User: The target is the nitrogen fixation/metabolism regulation signal transduction histidine kinase from Novosphingobium, possibly just one domain of it.

Target sequence: MLPRELLHELKQPLNVIRLATDNIRVRILPLLESGEAGYLEAKLDRIERQIHRAARLWDNGGDSAEPVAPDGHKPL

Starting antibody Fv, numbered sequentially along each chain: VH: EVQLVQSGAEVKKPGESLKISCKGSGYTFTDYAIHWVRQAPGQRLEWMGSIYIAPRVPAYNQKFKDRFVFSLDTSVSTAYLQISSLKAEDTAVYYCARQSLGGFDYWGQGTTVTVSS VL: DIQMTQSPSSVSASVGDRVTITCSASQGISHKVNWYQQKPGKAPKLLIYHADILQSGVPSRFSGSGSGTDFTLTISSLQPEDFATYYCQYQTVYSVTFGGGTKLEIK

Computed backbone of the complex, before any changes:
Amino acid sequence: MLPRELLHELKQPLNVIRLATDNIRVRILPLLESGEAGYLEAKLDRIERQIHRAARLWDNGGDSAEPVAPDGHKPL
Amino acid sequence: EVQLVQSGAEVKKPGESLKISCKGSGYTFTDYAIHWVRQAPGQRLEWMGSIYIAPRVPAYNQKFKDRFVFSLDTSVSTAYLQISSLKAEDTAVYYCARQSLGGFDYWGQGTTVTVSS
Amino acid sequence: DIQMTQSPSSVSASVGDRVTITCSASQGISHKVNWYQQKPGKAPKLLIYHADILQSGVPSRFSGSGSGTDFTLTISSLQPEDFATYYCQYQTVYSVTFGGGTKLEIK
């Protein structure tokens, strides 16, 4: 089980990646010719889909999956 | 604890200026974009724009390009909204909010701005 | 420009009811919709992002669905603290648009 504090911290690097893709969209895509811009935009879209896939696994599937400790303890 | 704390309420006359502050704490300020949203009395939420912090790139809703300026002071983890040439229609609550993986996950408490003659 | 149309504009329901609020985009927007709750005098609170991902700390009675043009927020069993106005939001890196809001009143 990941503690809630660790899950919160694992989202931070994903947000940094999301910010990087946002910056590339805003600053770089307008400078490219349409074919190159389309290619780069498709790659950025793929990166963002994986970010959201990871987030979905944590938030939607992140009910209290406790670590199996020797005495076992589940949320009430 | 993640918090965004905004400066206090303002009462202004038309033609004046103001600067609203939004101080972030409990997180790495430069890892998140800051958005500005206003809400006039009884109205829907209205997006004004955003500022990305590294690199510092503002993006404005076209409606707000002329009199509204976003800025940052990362040494004190603070975003600013400056409004010049205030008009009565600028009467609203102004929010800052940080963007996470999607949506705005933490918001400031709001700054009420009243512009009256 | 993308228009976001919410319906209904208001709804009255009892504790324990299932409530559905809809949001329609003027053109296809994939999963780029977020949902917020706003109580009077308070800042909005994020409930759902990317159409169907539940924000951390939000009760599981809230869920989102949809893609393309039609999106829903569902509260499976209404609680007294759910009295609020709910907003959908279209979000891209370039622009953000909020819907008109749906006021949920508890009978």

Reply: Every structure and outcome here is computed, and none has been checked by experiment.

User: What does VH Y32S+P55N+L101E do?

Reply: VH Y32 rests on target N15, and VH P55 on N23 and R27. VH L101, in CDR-H3, lies against K11, L14 and N15, while its backbone hydrogen-bonds to N15, R18 and H52. The predicted effect is strongly negative. No reliable pose emerges, so the cause is uncertain, though replacing so much nonpolar surface with polar groups may be responsible.

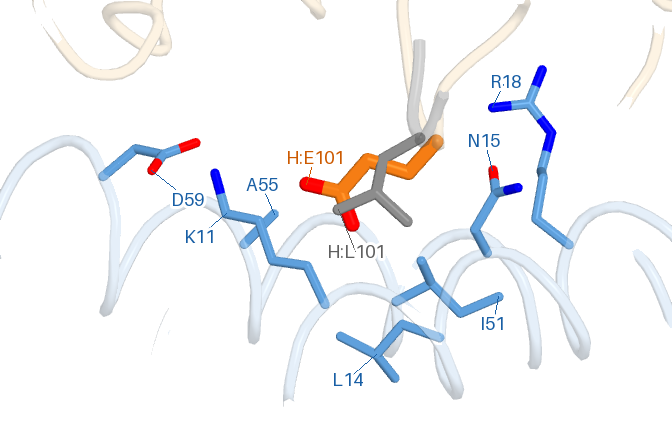
VH L101E, laid onto the earlier pose, is shown near target K11, L14, N15 and R18, with the old side chain gray, the new one orange and target residues blue. Each close-up shows one of several predicted models, with close polar atoms joined by dashes; the text counts only contacts that most of the models share.

User: How about VH V57I+S100F with VL Y94F?

Reply: VH V57 contacts target R27, VH S100 only grazes N15 and R18, and VL Y94 skims R25, V26 and L29. This variant ranks higher and becomes the incumbent. VH I57 reaches N23 and V26 as well as R27, VH F100 covers K11, Q12 and N15, and VL F94 settles on R25 and V26. VL Q91 gains a hydrogen bond to R18, while the VH L101 backbone loses its own. Fuller nonpolar packing probably helps, but no single edit can take the credit.

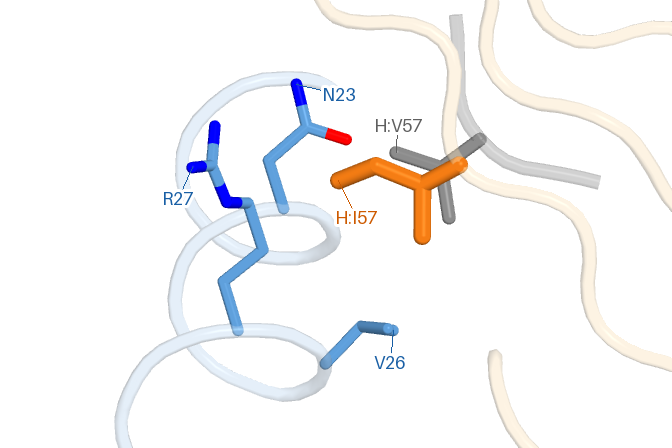
VH V57I is shown with target N23, V26 and R27.

User: What happens with VH F100S+L101I and VL Q91Y?

Reply: VH F100 covers target K11, Q12 and N15, VH L101 lies on L14 and N15, and VL Q91 bonds to R18. Predicted affinity falls. VH I101 keeps that packing and adds I51, and VL Y91 bonds to D22 instead, but VH S100 hardly reaches N15. The new contacts may not make up for the missing ring.

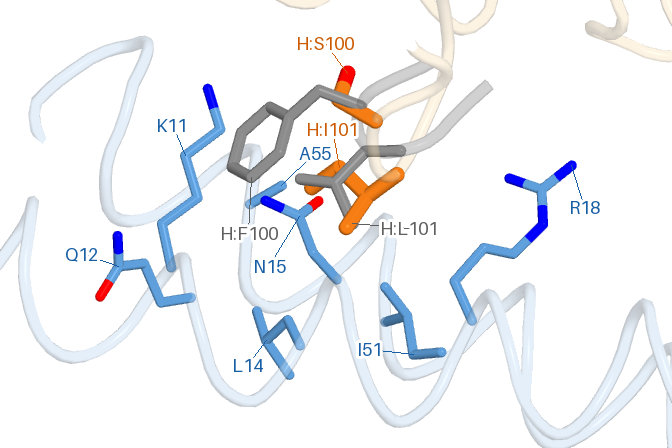
VH L101I and F100S are shown with target K11, Q12, L14, N15, R18 and I51.

User: And VH D31N+F100D?

Reply: The backbone of VH D31, in CDR-H1, hydrogen-bonds to target N15, which the VH F100 ring also touches. The pair is predicted to bind much more weakly, with no dependable pose. Asparagine could keep a backbone bond, so I suspect the small, charged aspartate replacing the ring, though the edits are not separated.

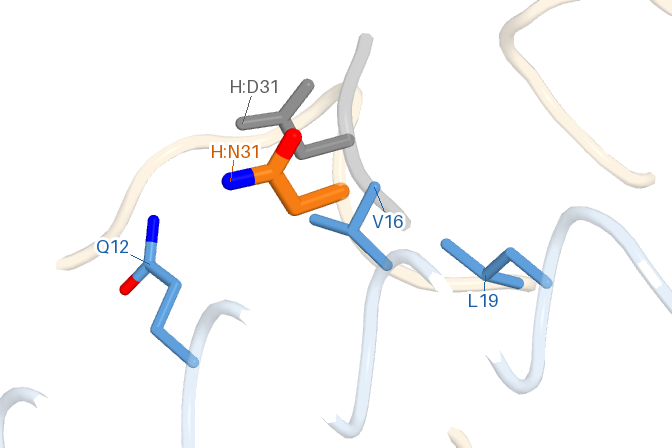
VH D31N is shown with target Q12, V16 and L19.

User: What about VH F100I with VL I53F+L54F?

Reply: VH F100 lies over target K11, Q12 and N15. In CDR-L2, VL I53 meets H52 and R56, and VL L54 just brushes D59. This step ranks far lower. The complex cannot be placed with confidence, so contacts offer no explanation. All the new residues are hydrophobic, which suggests that shape matters too.

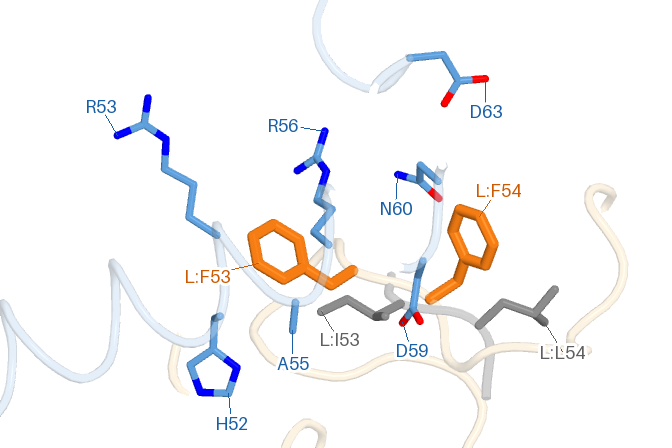
VL I53F and L54F are shown with target H52, A55, R56 and D59.

User: What comes of VH F100S with VL F94K?

Reply: Both edits replace rings, VH F100 on target K11, Q12 and N15, and VL F94 on R25 and V26. The change is expected to hurt. VH S100 hydrogen-bonds to N15, but VL K94 finds no lasting partner, and the bond from VL Q91 to R18 disappears. Lost packing is the likely cost, and lysine may also sit poorly near the positive R25.

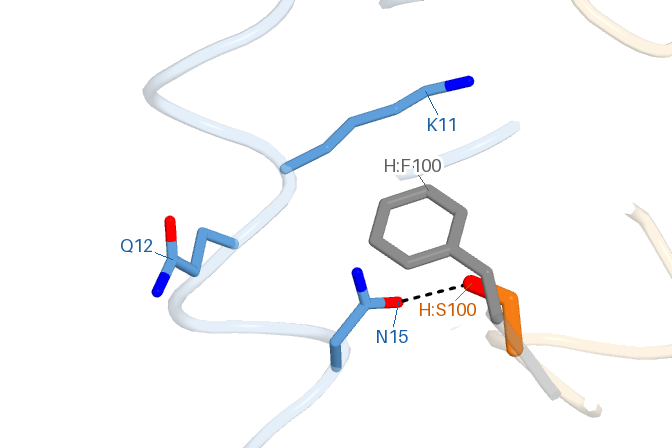
VH F100S is shown with target K11, Q12 and N15.

User: How does VH L101D with VL F94G fare?

Reply: VH L101 rests on target L14 and N15, and VL F94, in CDR-L3, on R25 and V26. The variant ranks lower. VH D101 forms a salt bridge with R18 and a hydrogen bond to H52 but leaves L14, while VL G94 makes no stable contact. The new charge pair apparently cannot repay the nonpolar contact lost across the two sites.

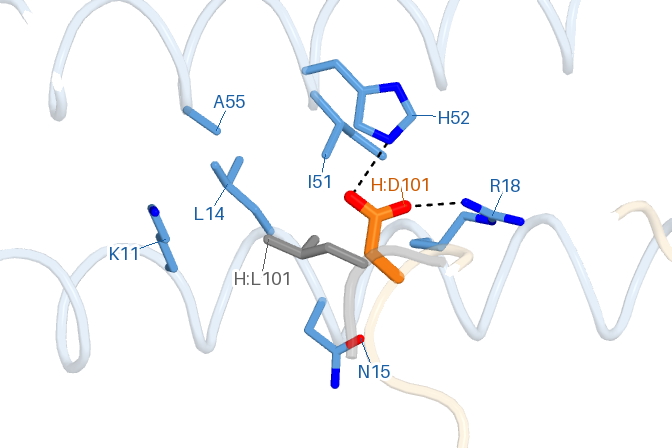
VH L101D is shown with target L14, N15, R18 and H52.

User: What does VH A54S with VL K32R do?

Reply: VH A54 only skims target N23, and VL K32, in CDR-L1, has no consistent target contact. Predicted affinity rises, making this the incumbent. VL R32 forms salt bridges with D45 and E48, despite lying near the like-charged R25, while VH S54 holds no steady contact. Arginine's broad guanidinium group can span neighboring acids, so it is the likelier contributor, though it is not tested alone.

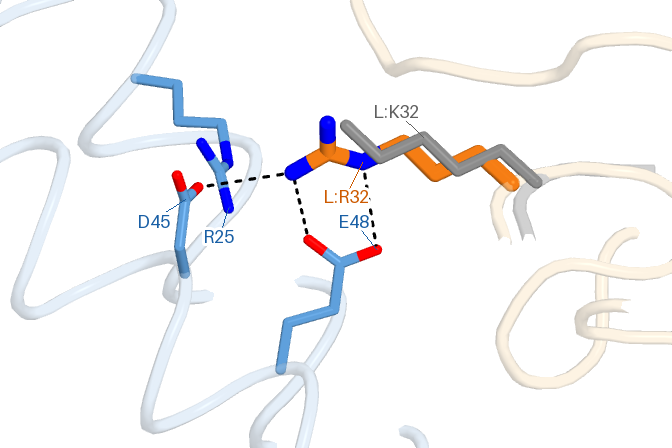
VL K32R is shown with target R25, D45 and E48.

User: What if VH I57V+F100S restores those starting residues?

Reply: In the incumbent, VH I57 touches target N23 and R27, and VH F100 touches K11 and N15. Predicted affinity falls sharply. VH V57 loses steady contact, and VH S100 merely grazes N15 and R18. Farther off, VL R32 loses E48, VL Q91 loses R18 and VL F94 loses R25. The larger VH side chains together seem to seat the whole Fv.

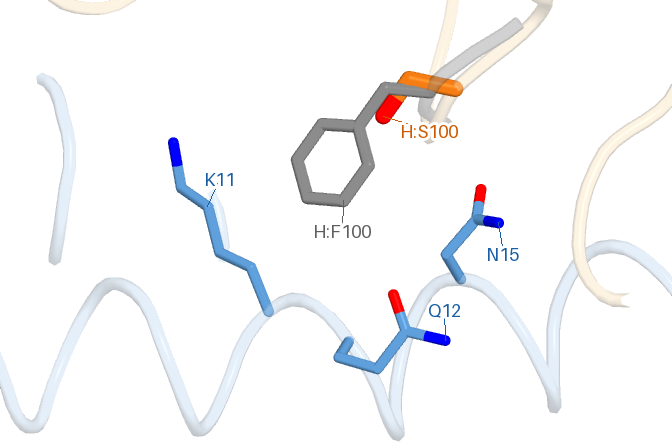
VH F100S is shown with target K11, Q12 and N15.

User: And VH L101D with VL I53N?

Reply: VH L101 sits against target L14 and N15, and VL I53 against H52 and R56. The pair is expected to hurt badly, and no credible pose results. Aspartate at VH 101 still gave a pose earlier, so making the VL site polar as well may strip away too much packing.

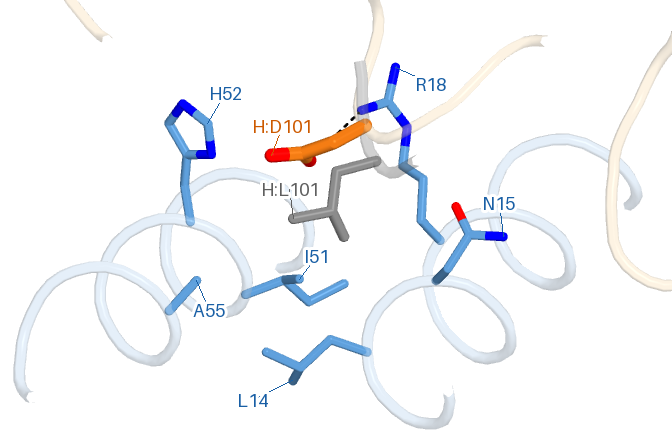
VH L101D is shown with target L14, N15, R18 and H52.

User: What about VH P55V with VL H31F?

Reply: VH P55, in CDR-H2, leans on target N23, while VL H31 has no regular partner. This design is predicted to bind more tightly and takes over as the incumbent. VH V55 stays on N23, and VL F31 lies across E48, R49 and H52. The pose shifts: VH S54 bonds to N23, and VH Y52 and I57 pick up V26, while VH D31 and Y32 let go of N15 and VH Y52 leaves L19. The new ring plausibly adds useful packing, but removing proline may also let the loop settle differently.

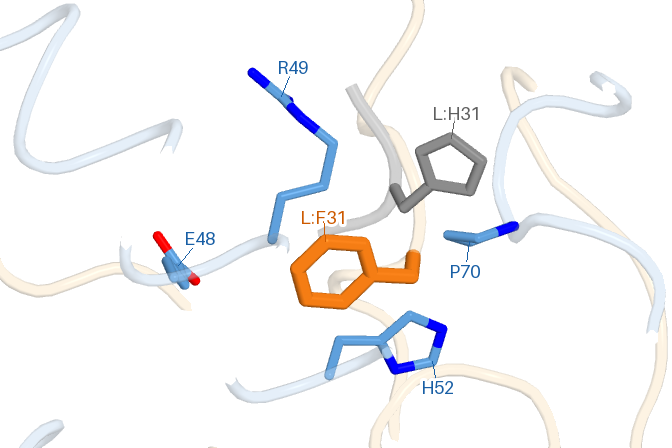
VL H31F is shown with target E48, R49 and H52.

User: How does VH F100S with VL I53L compare?

Reply: VH F100 spans target K11, Q12 and N15, and VL I53 now lies on A55 and R56. The predicted effect is negative. VL L53 keeps those contacts and adds H52, but VH S100 only brushes the helix. Again VL Q91 loses R18 and VL F94 loses R25. Since leucine preserves the local packing, the missing ring is the likelier cause.

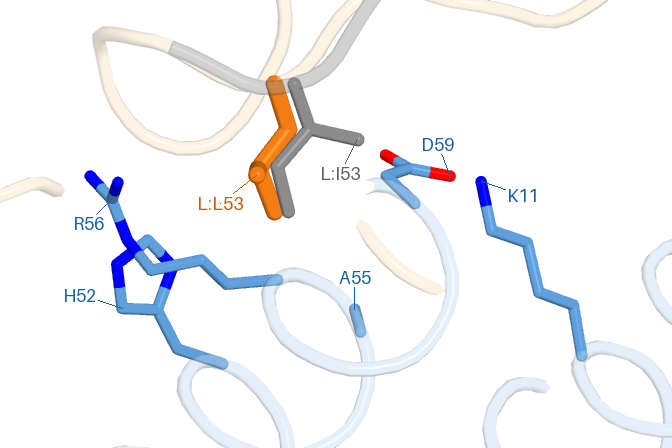
VL I53L is shown with target H52, A55 and R56.

User: And VH F100S with VL I53F?

Reply: The same contacts are at stake, target K11, Q12 and N15 for VH F100, and A55 and R56 for VL I53. This also ranks lower. VH S100 makes little contact, VL F53 meets H52 and R56, and the pose moves, taking VL F31 off E48, R49 and H52. The added ring may compete with VL F31, although the serine could account for the drop by itself.

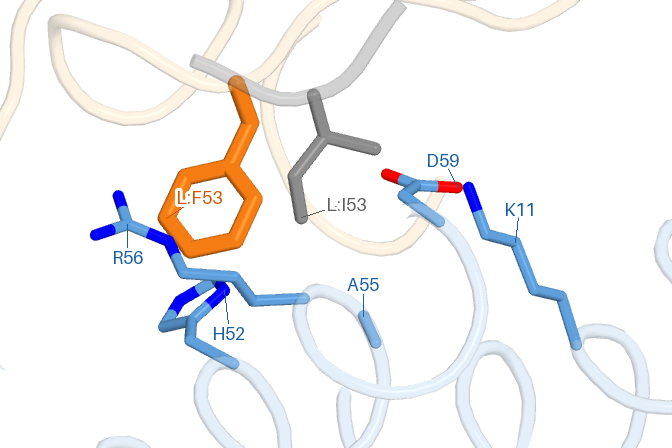
VL I53F is shown with target H52, A55 and R56.

User: What happens with VH F100T and VL H50T?

Reply: VH F100 covers target K11, Q12 and N15, while VL H50 both touches and hydrogen-bonds to target H52. The variant is predicted to bind more weakly. VL T50 keeps those interactions and adds a backbone bond, and VH T100 bonds to N15, but VL Q91 loses R18. As with serine, a hydrogen bond seems a poor substitute for the ring's broad face.

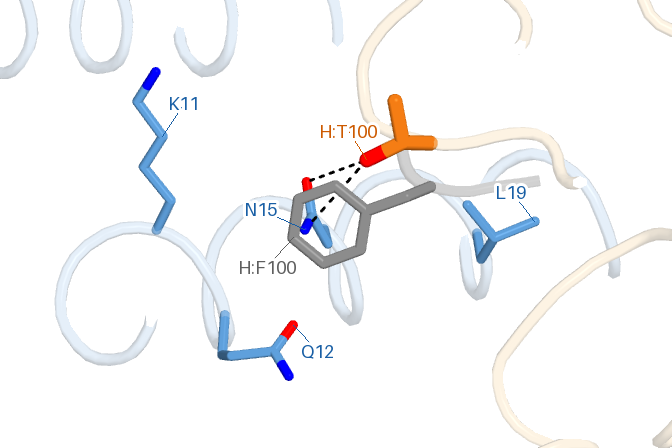
VH F100T is shown with target K11, Q12 and N15.

User: What about VH Y32I with VL R32K?

Reply: VH Y32 now only skims target Q12, N15 and L19, and VL R32 bridges D45 and E48. Predicted affinity drops. VH I32 grazes L19, while VL K32 holds D45 but not E48. Because the tyrosine touched so little, the lost salt bridge is the more plausible reason.

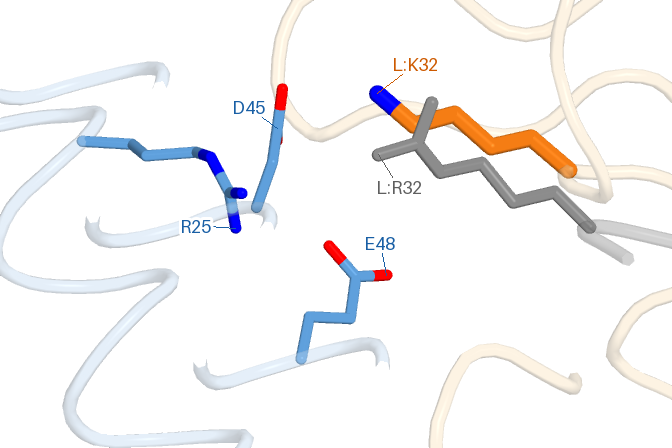
VL R32K is shown with target R25, D45 and E48.

User: And VH Y32S+A59R with VL F94W?

Reply: VH Y32 lightly touches target Q12, N15 and L19, VH A59 brushes V26, and VL F94 rests on R25 and V26. The ranking is essentially unchanged, so the incumbent stays. VH S32 grazes L19, VH R59 lies against V26, and VL W94 keeps the phenylalanine's contacts. These sites appear tolerant in this pose, unless gains and losses cancel.

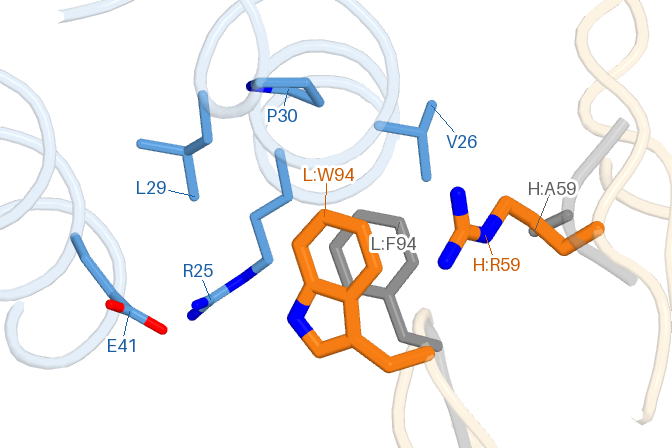
VL F94W and VH A59R are shown with target R25 and V26.

User: Which design is best overall, and what does this target want?

Reply: The best carries VH A54S+P55V+V57I+S100F and VL H31F+K32R+Y94F. It ranks far higher than the start, with a moderately confident predicted interface.

Its sequence: VH: EVQLVQSGAEVKKPGESLKISCKGSGYTFTDYAIHWVRQAPGQRLEWMGSIYISVRIPAYNQKFKDRFVFSLDTSVSTAYLQISSLKAEDTAVYYCARQFLGGFDYWGQGTTVTVSS VL: DIQMTQSPSSVSASVGDRVTITCSASQGISFRVNWYQQKPGKAPKLLIYHADILQSGVPSRFSGSGSGTDFTLTISSLQPEDFATYYCQYQTVFSVTFGGGTKLEIK

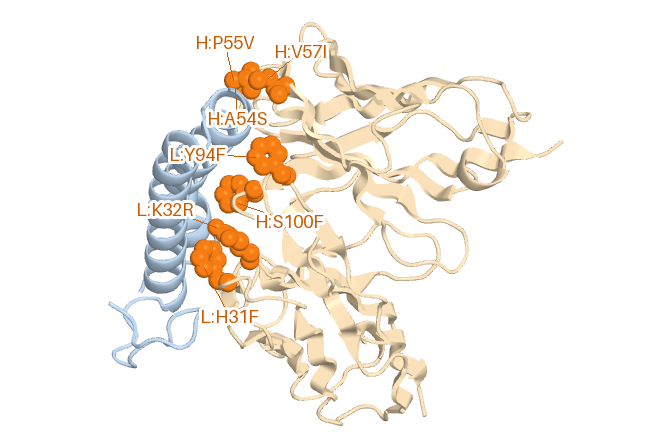
The whole final complex is shown with the target pale blue, the binder pale orange and side chains that differ from the start as orange spheres.

The predictions favor nonpolar packing along the target's helices, with the caveat that every step combines edits. The clearest preference is phenylalanine at VH 100, over target K11, Q12 and N15, since every variant replacing it ranks lower. Beside it, they favor leucine at VH 101 on L14 and N15. Around target N23, R25, V26 and R27, they favor isoleucine at VH 57 and an aromatic at VL 94, with VH S54 and V55 meeting N23. Toward D45, E48, R49 and H52, they favor arginine at VL 32 and phenylalanine at VL 31, with an aliphatic VL 53 on A55 and R56.

Polar contacts complete the modelled interface: VH Q99 with target D22, VL Q91 with R18, VL H50 with target H52, and VL D52 with R56. The predictions argue against small or polar residues at VH 100, acids at VH 101, lysine or glycine at VL 94, and probably phenylalanine or asparagine at VL 53. Above all, they discourage giving up a well-packed side chain for a hydrogen bond or salt bridge.